Side-chain changes in a minibinder against a GIY-YIG domain-containing protein

The target is a GIY-YIG domain-containing protein from Gammaproteobacteria, or possibly one domain of it. Its site combines helices, strands and loops, and presents aromatic side chains alongside positively charged ones.

Target sequence: MTETQQWHLYMIRCHGGELYTGVTTDVERRFKEHQAGGAKAAKYLRGRGPLQLAYHELIGDKRAAHQREWQVKQLSRTQKLQLIAKKEQGSN

Starting binder, 66 residues: SRDRAIVRRFVLEGEFDDAFQLSMNALDRTDSPSDKAFFSEVAELIRAYYLGGGGEGLLEFVRANQ

Folding the sequences together gives this model.
Amino acid sequence: MTETQQWHLYMIRCHGGELYTGVTTDVERRFKEHQAGGAKAAKYLRGRGPLQLAYHELIGDKRAAHQREWQVKQLSRTQKLQLIAKKEQGSN
Amino acid sequence: SRDRAIVRRFVLEGEFDDAFQLSMNALDRTDSPSDKAFFSEVAELIRAYYLGGGGEGLLEFVRANQ
Repeated sequence: MTETQQWHLYMIRCHGGELYTGVTTDVERRFKEHQAGGAKAAKYLRGRGPLQLAYHELIGDKRAAHQREWQVKQLSRTQKLQLIAKKEQGSN
Repeated sequence: SRDRAIVRRFVLEGEFDDAFQLSMNALDRTDSPSDKAFFSEVAELIRAYYLGGGGEGLLEFVRANQ
């Protein structure tokens, strides 16, 4: 049985307010890896804790997830904050 | 600035995603025109690299702009 993995886009908020965008098949595991600060953590995030998982959305296949990741990474910090705020309003 | 030095190091180490994301965050948060120009150019060159393979221009830029 071949299982198709589902990709998510996520954003992490750093203590200083910086936002980090990534994609993963397992948001909880990836966030824990970033929090731990070891070799699996993004170098950008080192020393910027405590970290918060500020956003995540299910995308689908890997190609779609990387396309969305690229789009979101092009947004200004202010635009990323707007994206986070819209999801909070639309999610009950 | 500290972020400028960190971005430069990321580029020289080949960590282009970290350099790009730090540069994009720093653009909204720095008042220094020199730092703004640096972060903007780094972001643009990394964008060009991913779209057309312009990595040599990126390395030359960060080496010239400490």

The binder's first helix and the following loop meet target Lys43 and Tyr44, its second helix runs from Tyr44 past Lys73 to Arg77, and its third lies against Trp70 and Gln74. All structures and effects described here are computed, not measured. Each trial is compared with the parent, the best design up to that point.

Trial 1. If Phe10Lys is made, binding is predicted to be much poorer. In the parent, Phe10 of the first helix packs against target Lys43 and Tyr44, whereas the variant cannot be placed reliably. Lysine probably fails because it removes the ring and brings a positive charge up to Lys43.

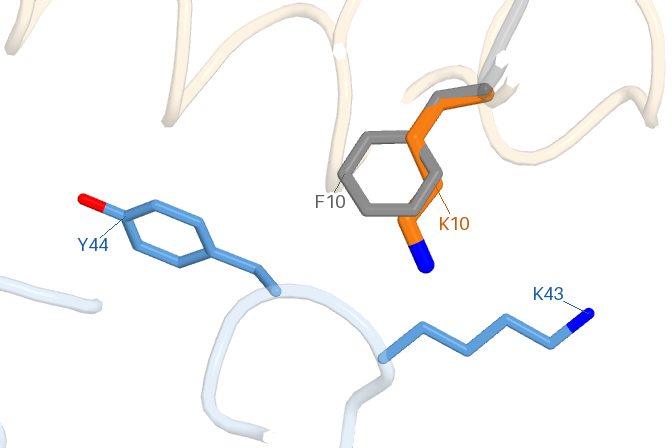
Phe10Lys, laid onto the parent's pose beside target Lys43 and Tyr44, with the old side chain gray, the new one orange and target residues blue. The close-ups each come from a single predicted structure, whose polar contacts are dashed; the text follows the consensus of the predictions, so the two can differ.

Trial 2. The Phe10Trp change increases the binder's predicted affinity. Tryptophan packs on the same Lys43 and Tyr44, and its larger ring plausibly covers them better. Binder Asp17 gains a hydrogen bond to target Tyr20, though it also nears the like-charged Glu69, and binder Asp18 gains one to the Lys43 backbone. Losses include the salt bridge from binder Asp3 to target Arg48. This variant becomes the parent.

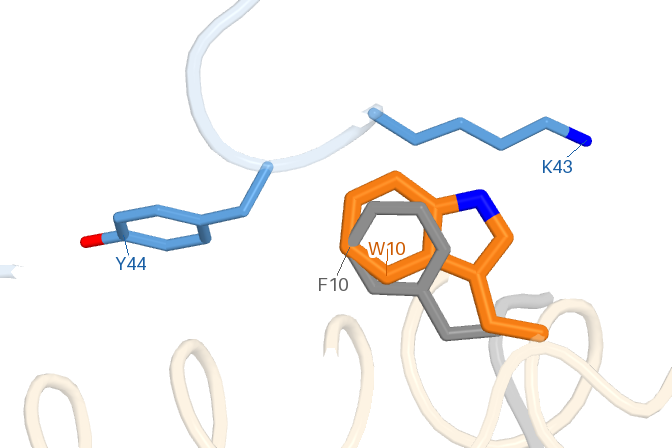
Phe10Trp with target Lys43 and Tyr44.

Trial 3. The binder carrying Gln21Thr is expected to bind less well than the parent. From the second helix, glutamine packs on target Tyr20 and hydrogen-bonds to the backbone of target Thr21. The shorter threonine packs on Tyr20 and Tyr44 but makes no such bond, and binder Asp17 loses its bond to Tyr20. These polar losses may account for the decline in this background.

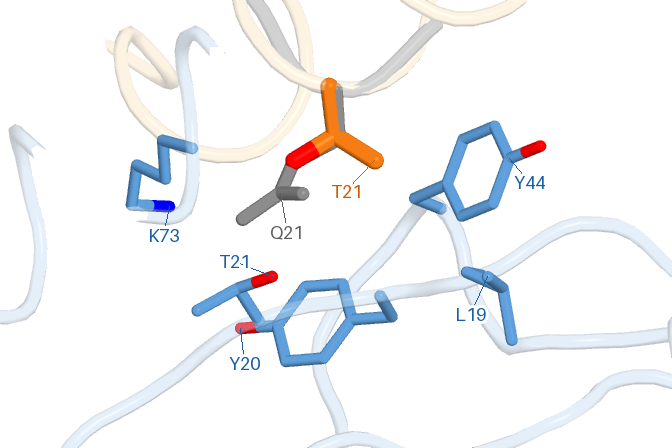
Gln21Thr with target Leu19, Tyr20, Thr21, Tyr44 and Lys73.

Trial 4. With Ser23Ala, binding is likely to be comparable. Although the position lies in the second helix, neither side chain makes lasting contact with the target. The parent is retained.

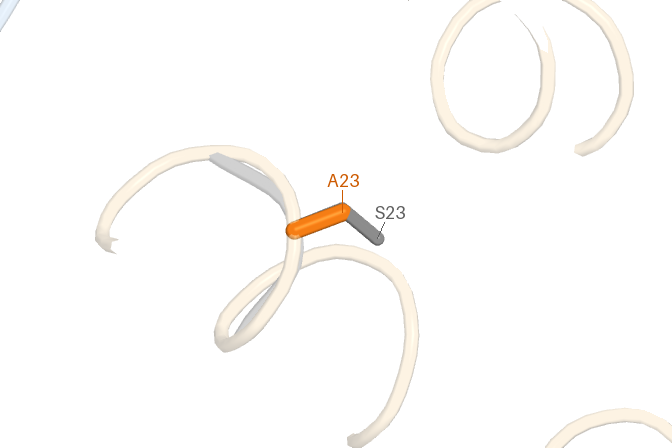
Ser23Ala, with no target residue near enough to draw.

Trial 5. The Trp10Asp change sharply decreases predicted affinity. The packing on target Lys43 and Tyr44 gives way to an uncertain binding mode. Aspartate could in principle pair with Lys43, so the failure of both charges here suggests that the position needs a large aromatic surface.

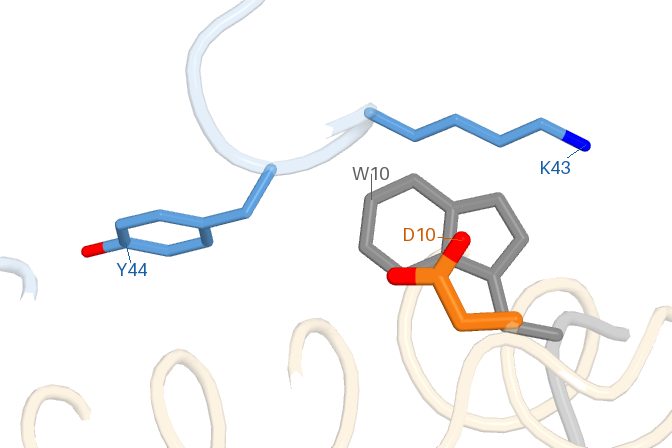
Trp10Asp with target Lys43 and Tyr44.

Trial 6. The binder carrying Gln21Leu, Arg47Tyr, Tyr50Leu and Leu51Tyr falls far short of the parent in predicted binding, and its placement is unreliable. In the parent, positions 47, 50 and 51 of the third helix all pack on target Trp70, while Arg47 hydrogen-bonds to target Gln74 and Gln21 to the target backbone. Leucine cannot make glutamine's bond, and the group around Trp70 is reshaped, but no single change can be blamed.

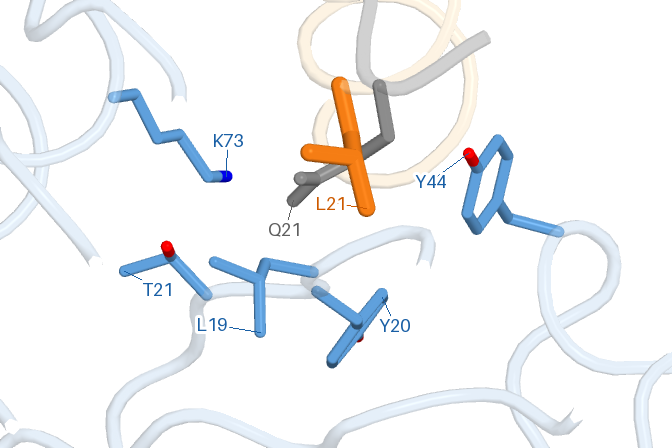
Gln21Leu with target Leu19, Tyr20, Thr21, Tyr44 and Lys73.

Trial 7. If Glu15Met, Asp18Glu, Phe20Ser and Arg29Glu are made, binding is likely to be much poorer. No dependable complex emerges. In the parent, the loop residue Glu15 forms a salt bridge with target Lys43, Asp18 bonds to the backbone of Lys43 and Tyr44, Phe20 packs on Trp70 and Lys73, and Arg29 pairs with target Glu18. The changes respectively remove a charge, lengthen a side chain, remove a ring and reverse a charge, and any of these could contribute.

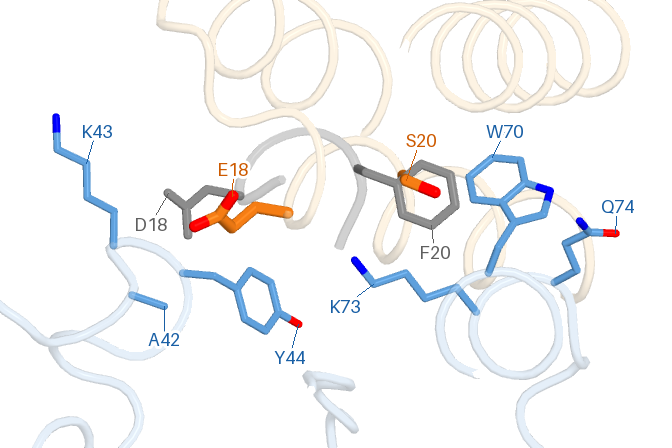
Asp18Glu and Phe20Ser with target Ala42, Lys43, Tyr44, Trp70, Lys73 and Gln74.

Trial 8. Together, Glu13Lys, Asp18Glu, Leu22Asn and Tyr50Ala greatly decrease predicted affinity and leave the pose unresolved. Glu13, in the first helix, normally forms a salt bridge with target Lys43, which a lysine would be expected to repel. Leu22 and Tyr50 give up bulk or nonpolar surface that packed on target Tyr44 and Trp70, respectively. Asp18Glu is shared with trial 7, which makes it suspect without isolating its effect.

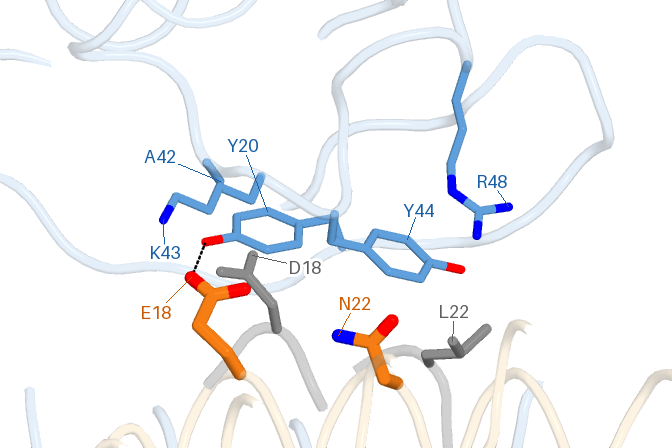
Asp18Glu and Leu22Asn with target Tyr20, Ala42, Lys43, Tyr44 and Arg48.

Trial 9. The binder carrying Arg2Val, Tyr50His, Leu51Ala and Gly52Ala roughly matches the parent in predicted binding. Histidine keeps the packing on target Trp70, Ala51 loses it, and binder Phe20 regains a contact with target Gln74. Positions 2 and 52 stay clear of the target. The edge of the Trp70 patch appears tolerant, although opposing effects could cancel. The parent is unchanged.

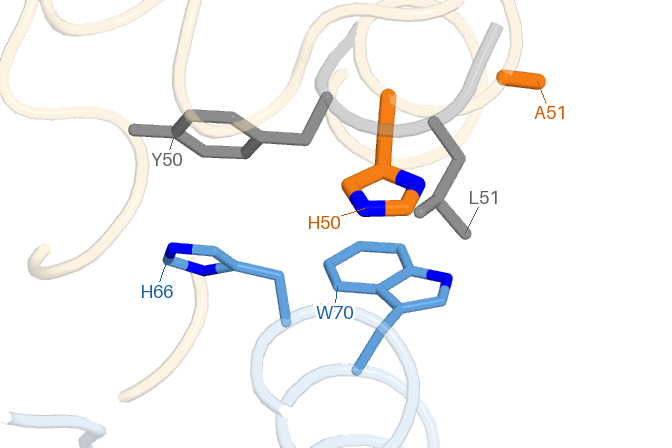
Tyr50His and Leu51Ala with target His66 and Trp70.

Trial 10. If Leu12Ala, Gln21Thr, Leu22Phe and Leu51Glu are made, binding is predicted to be better. Phe22 replaces leucine against target Tyr44, offering ring-to-ring packing, and binder Thr21 also rests on Tyr44 in place of glutamine's former contacts. Glu51 keeps the packing on target Trp70 and adds a hydrogen bond, presumably to the ring NH. Position 12 makes no steady contact. Since Gln21Thr alone was unfavorable, the other changes may outweigh it or alter its setting, but none can be credited individually. All four pass into the new parent.

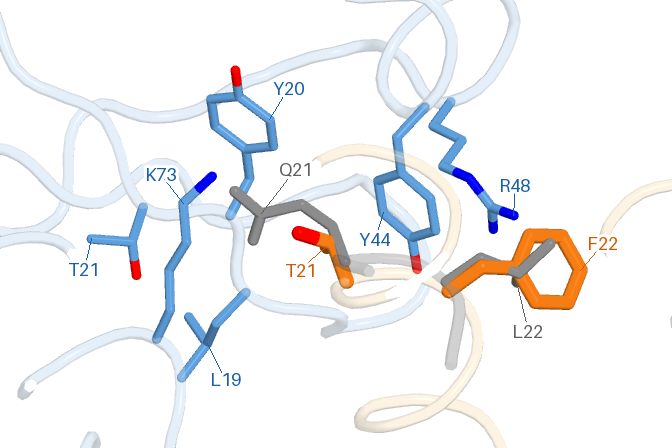
Gln21Thr and Leu22Phe with target Leu19, Tyr20, Thr21, Tyr44, Arg48 and Lys73.

Trial 11. The Asp28Gly change strongly decreases predicted affinity. Asp28 only grazes target Arg77, and glycine makes no lasting contact, so the contacts hardly explain the size of the effect. Glycine may destabilize the second helix, and a negative charge near Arg77 may matter even without close pairing.

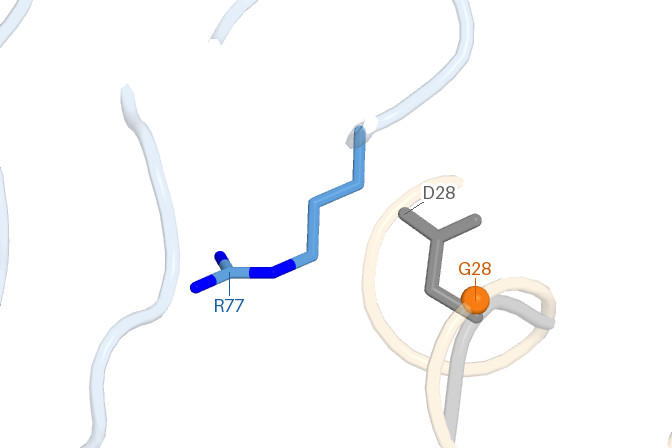
Asp28Gly with target Arg77.

Trial 12. The binder carrying Tyr50Lys is predicted to outperform the parent. Lysine packs on target Trp70 as tyrosine did, while binder Arg47 gains packing on target Gln74 and binder Asp18 loses its packing on Tyr44. A long, positively charged side chain can lie favorably across a tryptophan ring, which may explain the gain. This variant becomes the parent.

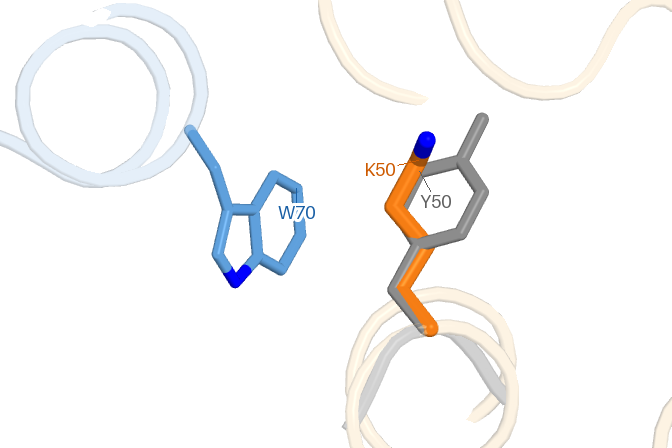
Tyr50Lys with target Trp70.

Trial 13. With Gly52Ala alone, binding is likely to be poorer. Neither residue at this loop position touches the target steadily, yet the distant salt bridge from binder Glu15 to target Lys43 is lost. An indirect effect on the binder's shape is possible, although the same change was tolerated among those of trial 9.

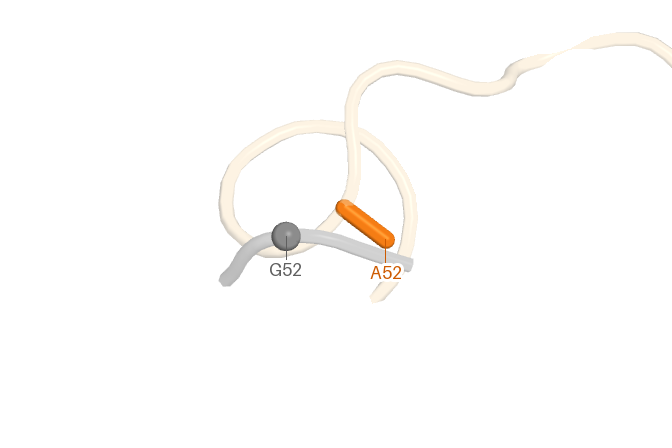
Gly52Ala, with no target residue near enough to draw.

Trial 14. In combination, Glu13Ile, Glu15Phe, Phe20Arg and Arg47Asp greatly decrease predicted affinity, and no reliable pose is found. The glutamate changes remove the salt bridges to target Lys43. Phe20, which packed on target Trp70, Lys73 and Gln74, becomes positively charged beside Lys73, and a short aspartate is unlikely to reach Trp70 and Gln74 as Arg47 did. These effects cannot be separated.

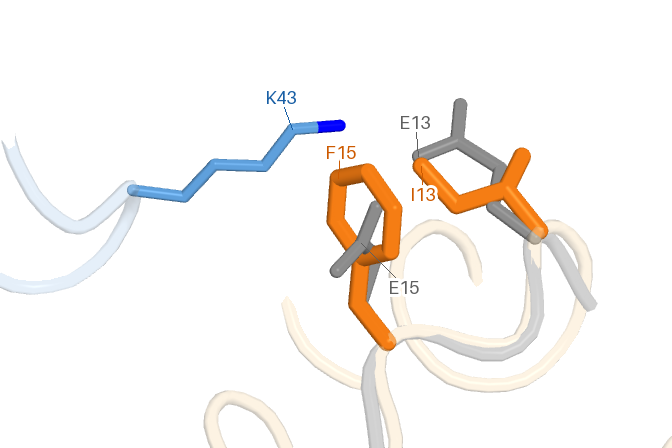
Glu13Ile and Glu15Phe, laid onto the parent's pose, with target Lys43.

Trial 15. The binder carrying Pro33Ala is expected to bind about as well as the parent. The position, early in the third helix, lies away from the interface with either residue. Binder Arg47 loses its packing on target Gln74 at no evident cost. The change is not adopted.

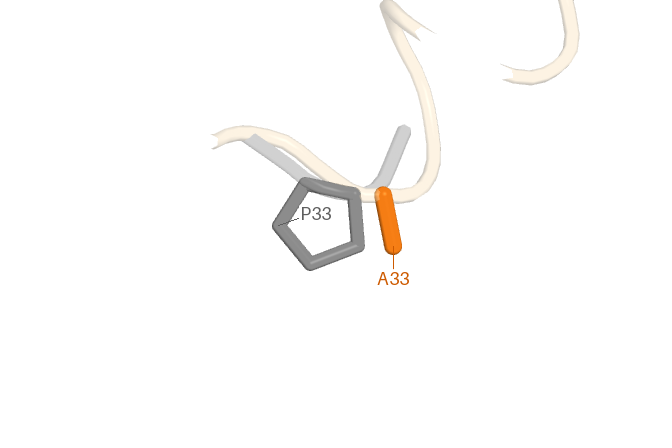
Pro33Ala, with no target residue near enough to draw.

Trial 16. If Asp18Asn is made, binding is likely to be much poorer. Aspartate, in the second helix, packs on target Lys43 and hydrogen-bonds to the Tyr44 backbone, whereas asparagine only brushes these residues. Binder Trp10 and Glu13 also lose hold of Lys43, and binder Asn25 loses its packing on Tyr44. Because asparagine is nearly the same size, the negative charge probably anchors this region. The Asp18Glu combinations hint that length matters too.

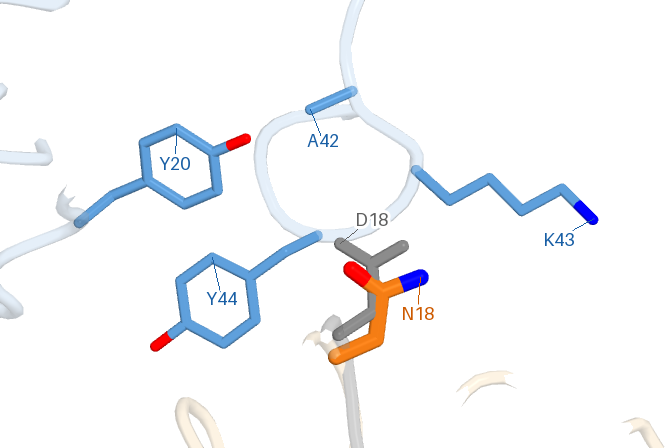
Asp18Asn with target Tyr20, Ala42, Lys43 and Tyr44.

Trial 17. The Gly54Asn change leaves predicted affinity essentially unaltered. This loop position makes no steady target contact before or after. Elsewhere, binder Asp18 and Glu51 gain packing on target Tyr44 and Trp70, respectively, while Arg47 loses packing on Gln74. The parent is retained.

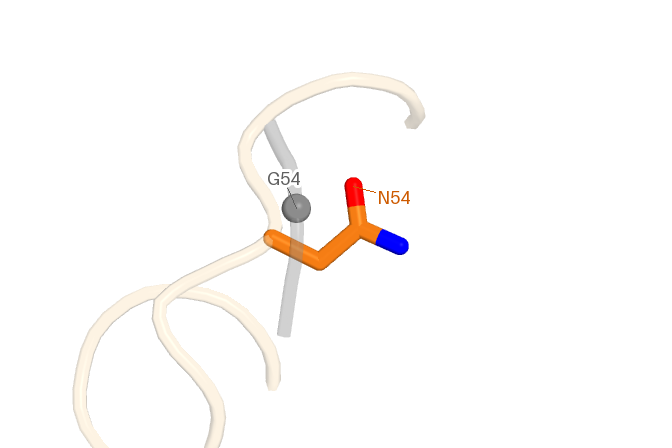
Gly54Asn, with no target residue near enough to draw.

The best design is that of trial 12, which carries Phe10Trp, Leu12Ala, Gln21Thr, Leu22Phe, Tyr50Lys and Leu51Glu. It is predicted to bind far better than the starting binder, with a confidently modelled interface.

Final sequence: SRDRAIVRRWVAEGEFDDAFTFSMNALDRTDSPSDKAFFSEVAELIRAYKEGGGGEGLLEFVRANQ

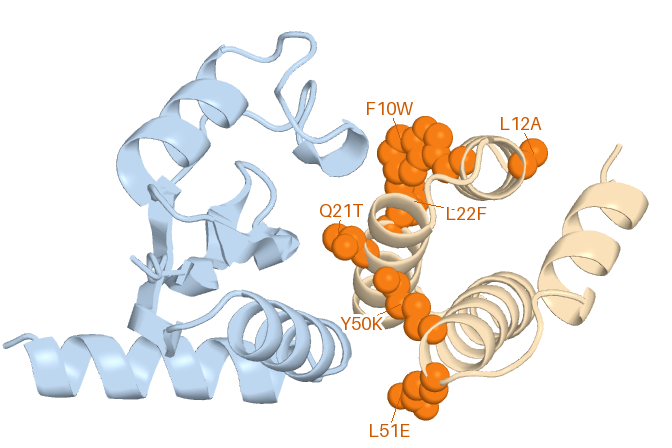
The final complex, with the target pale blue, the binder pale orange and side chains that differ from the start as orange spheres.

The predictions favor a binder that surrounds target Lys43 and Tyr44 with aromatic and acidic side chains. Single changes support a large ring at binder position 10, preferably tryptophan, and aspartate at 18. Glu13 and Glu15 pair with Lys43 and Phe22 packs on Tyr44, though these were tested only in combinations. Around target Trp70, the favored design places Phe20 and the long, charged Arg47, Lys50 and Glu51, of which only Lys50 was isolated as a gain. Binder Asp17 pairs with target Lys73 and Asn25 bonds to Tyr44 and the Leu19 backbone, but neither was varied. The predictions disfavor charge at position 10, neutralizing Asp18, glycine at 28 and, as lone changes, Gln21Thr and Gly52Ala. Positions 23, 33 and 54 tolerate the substitutions tried but offer no computed gain.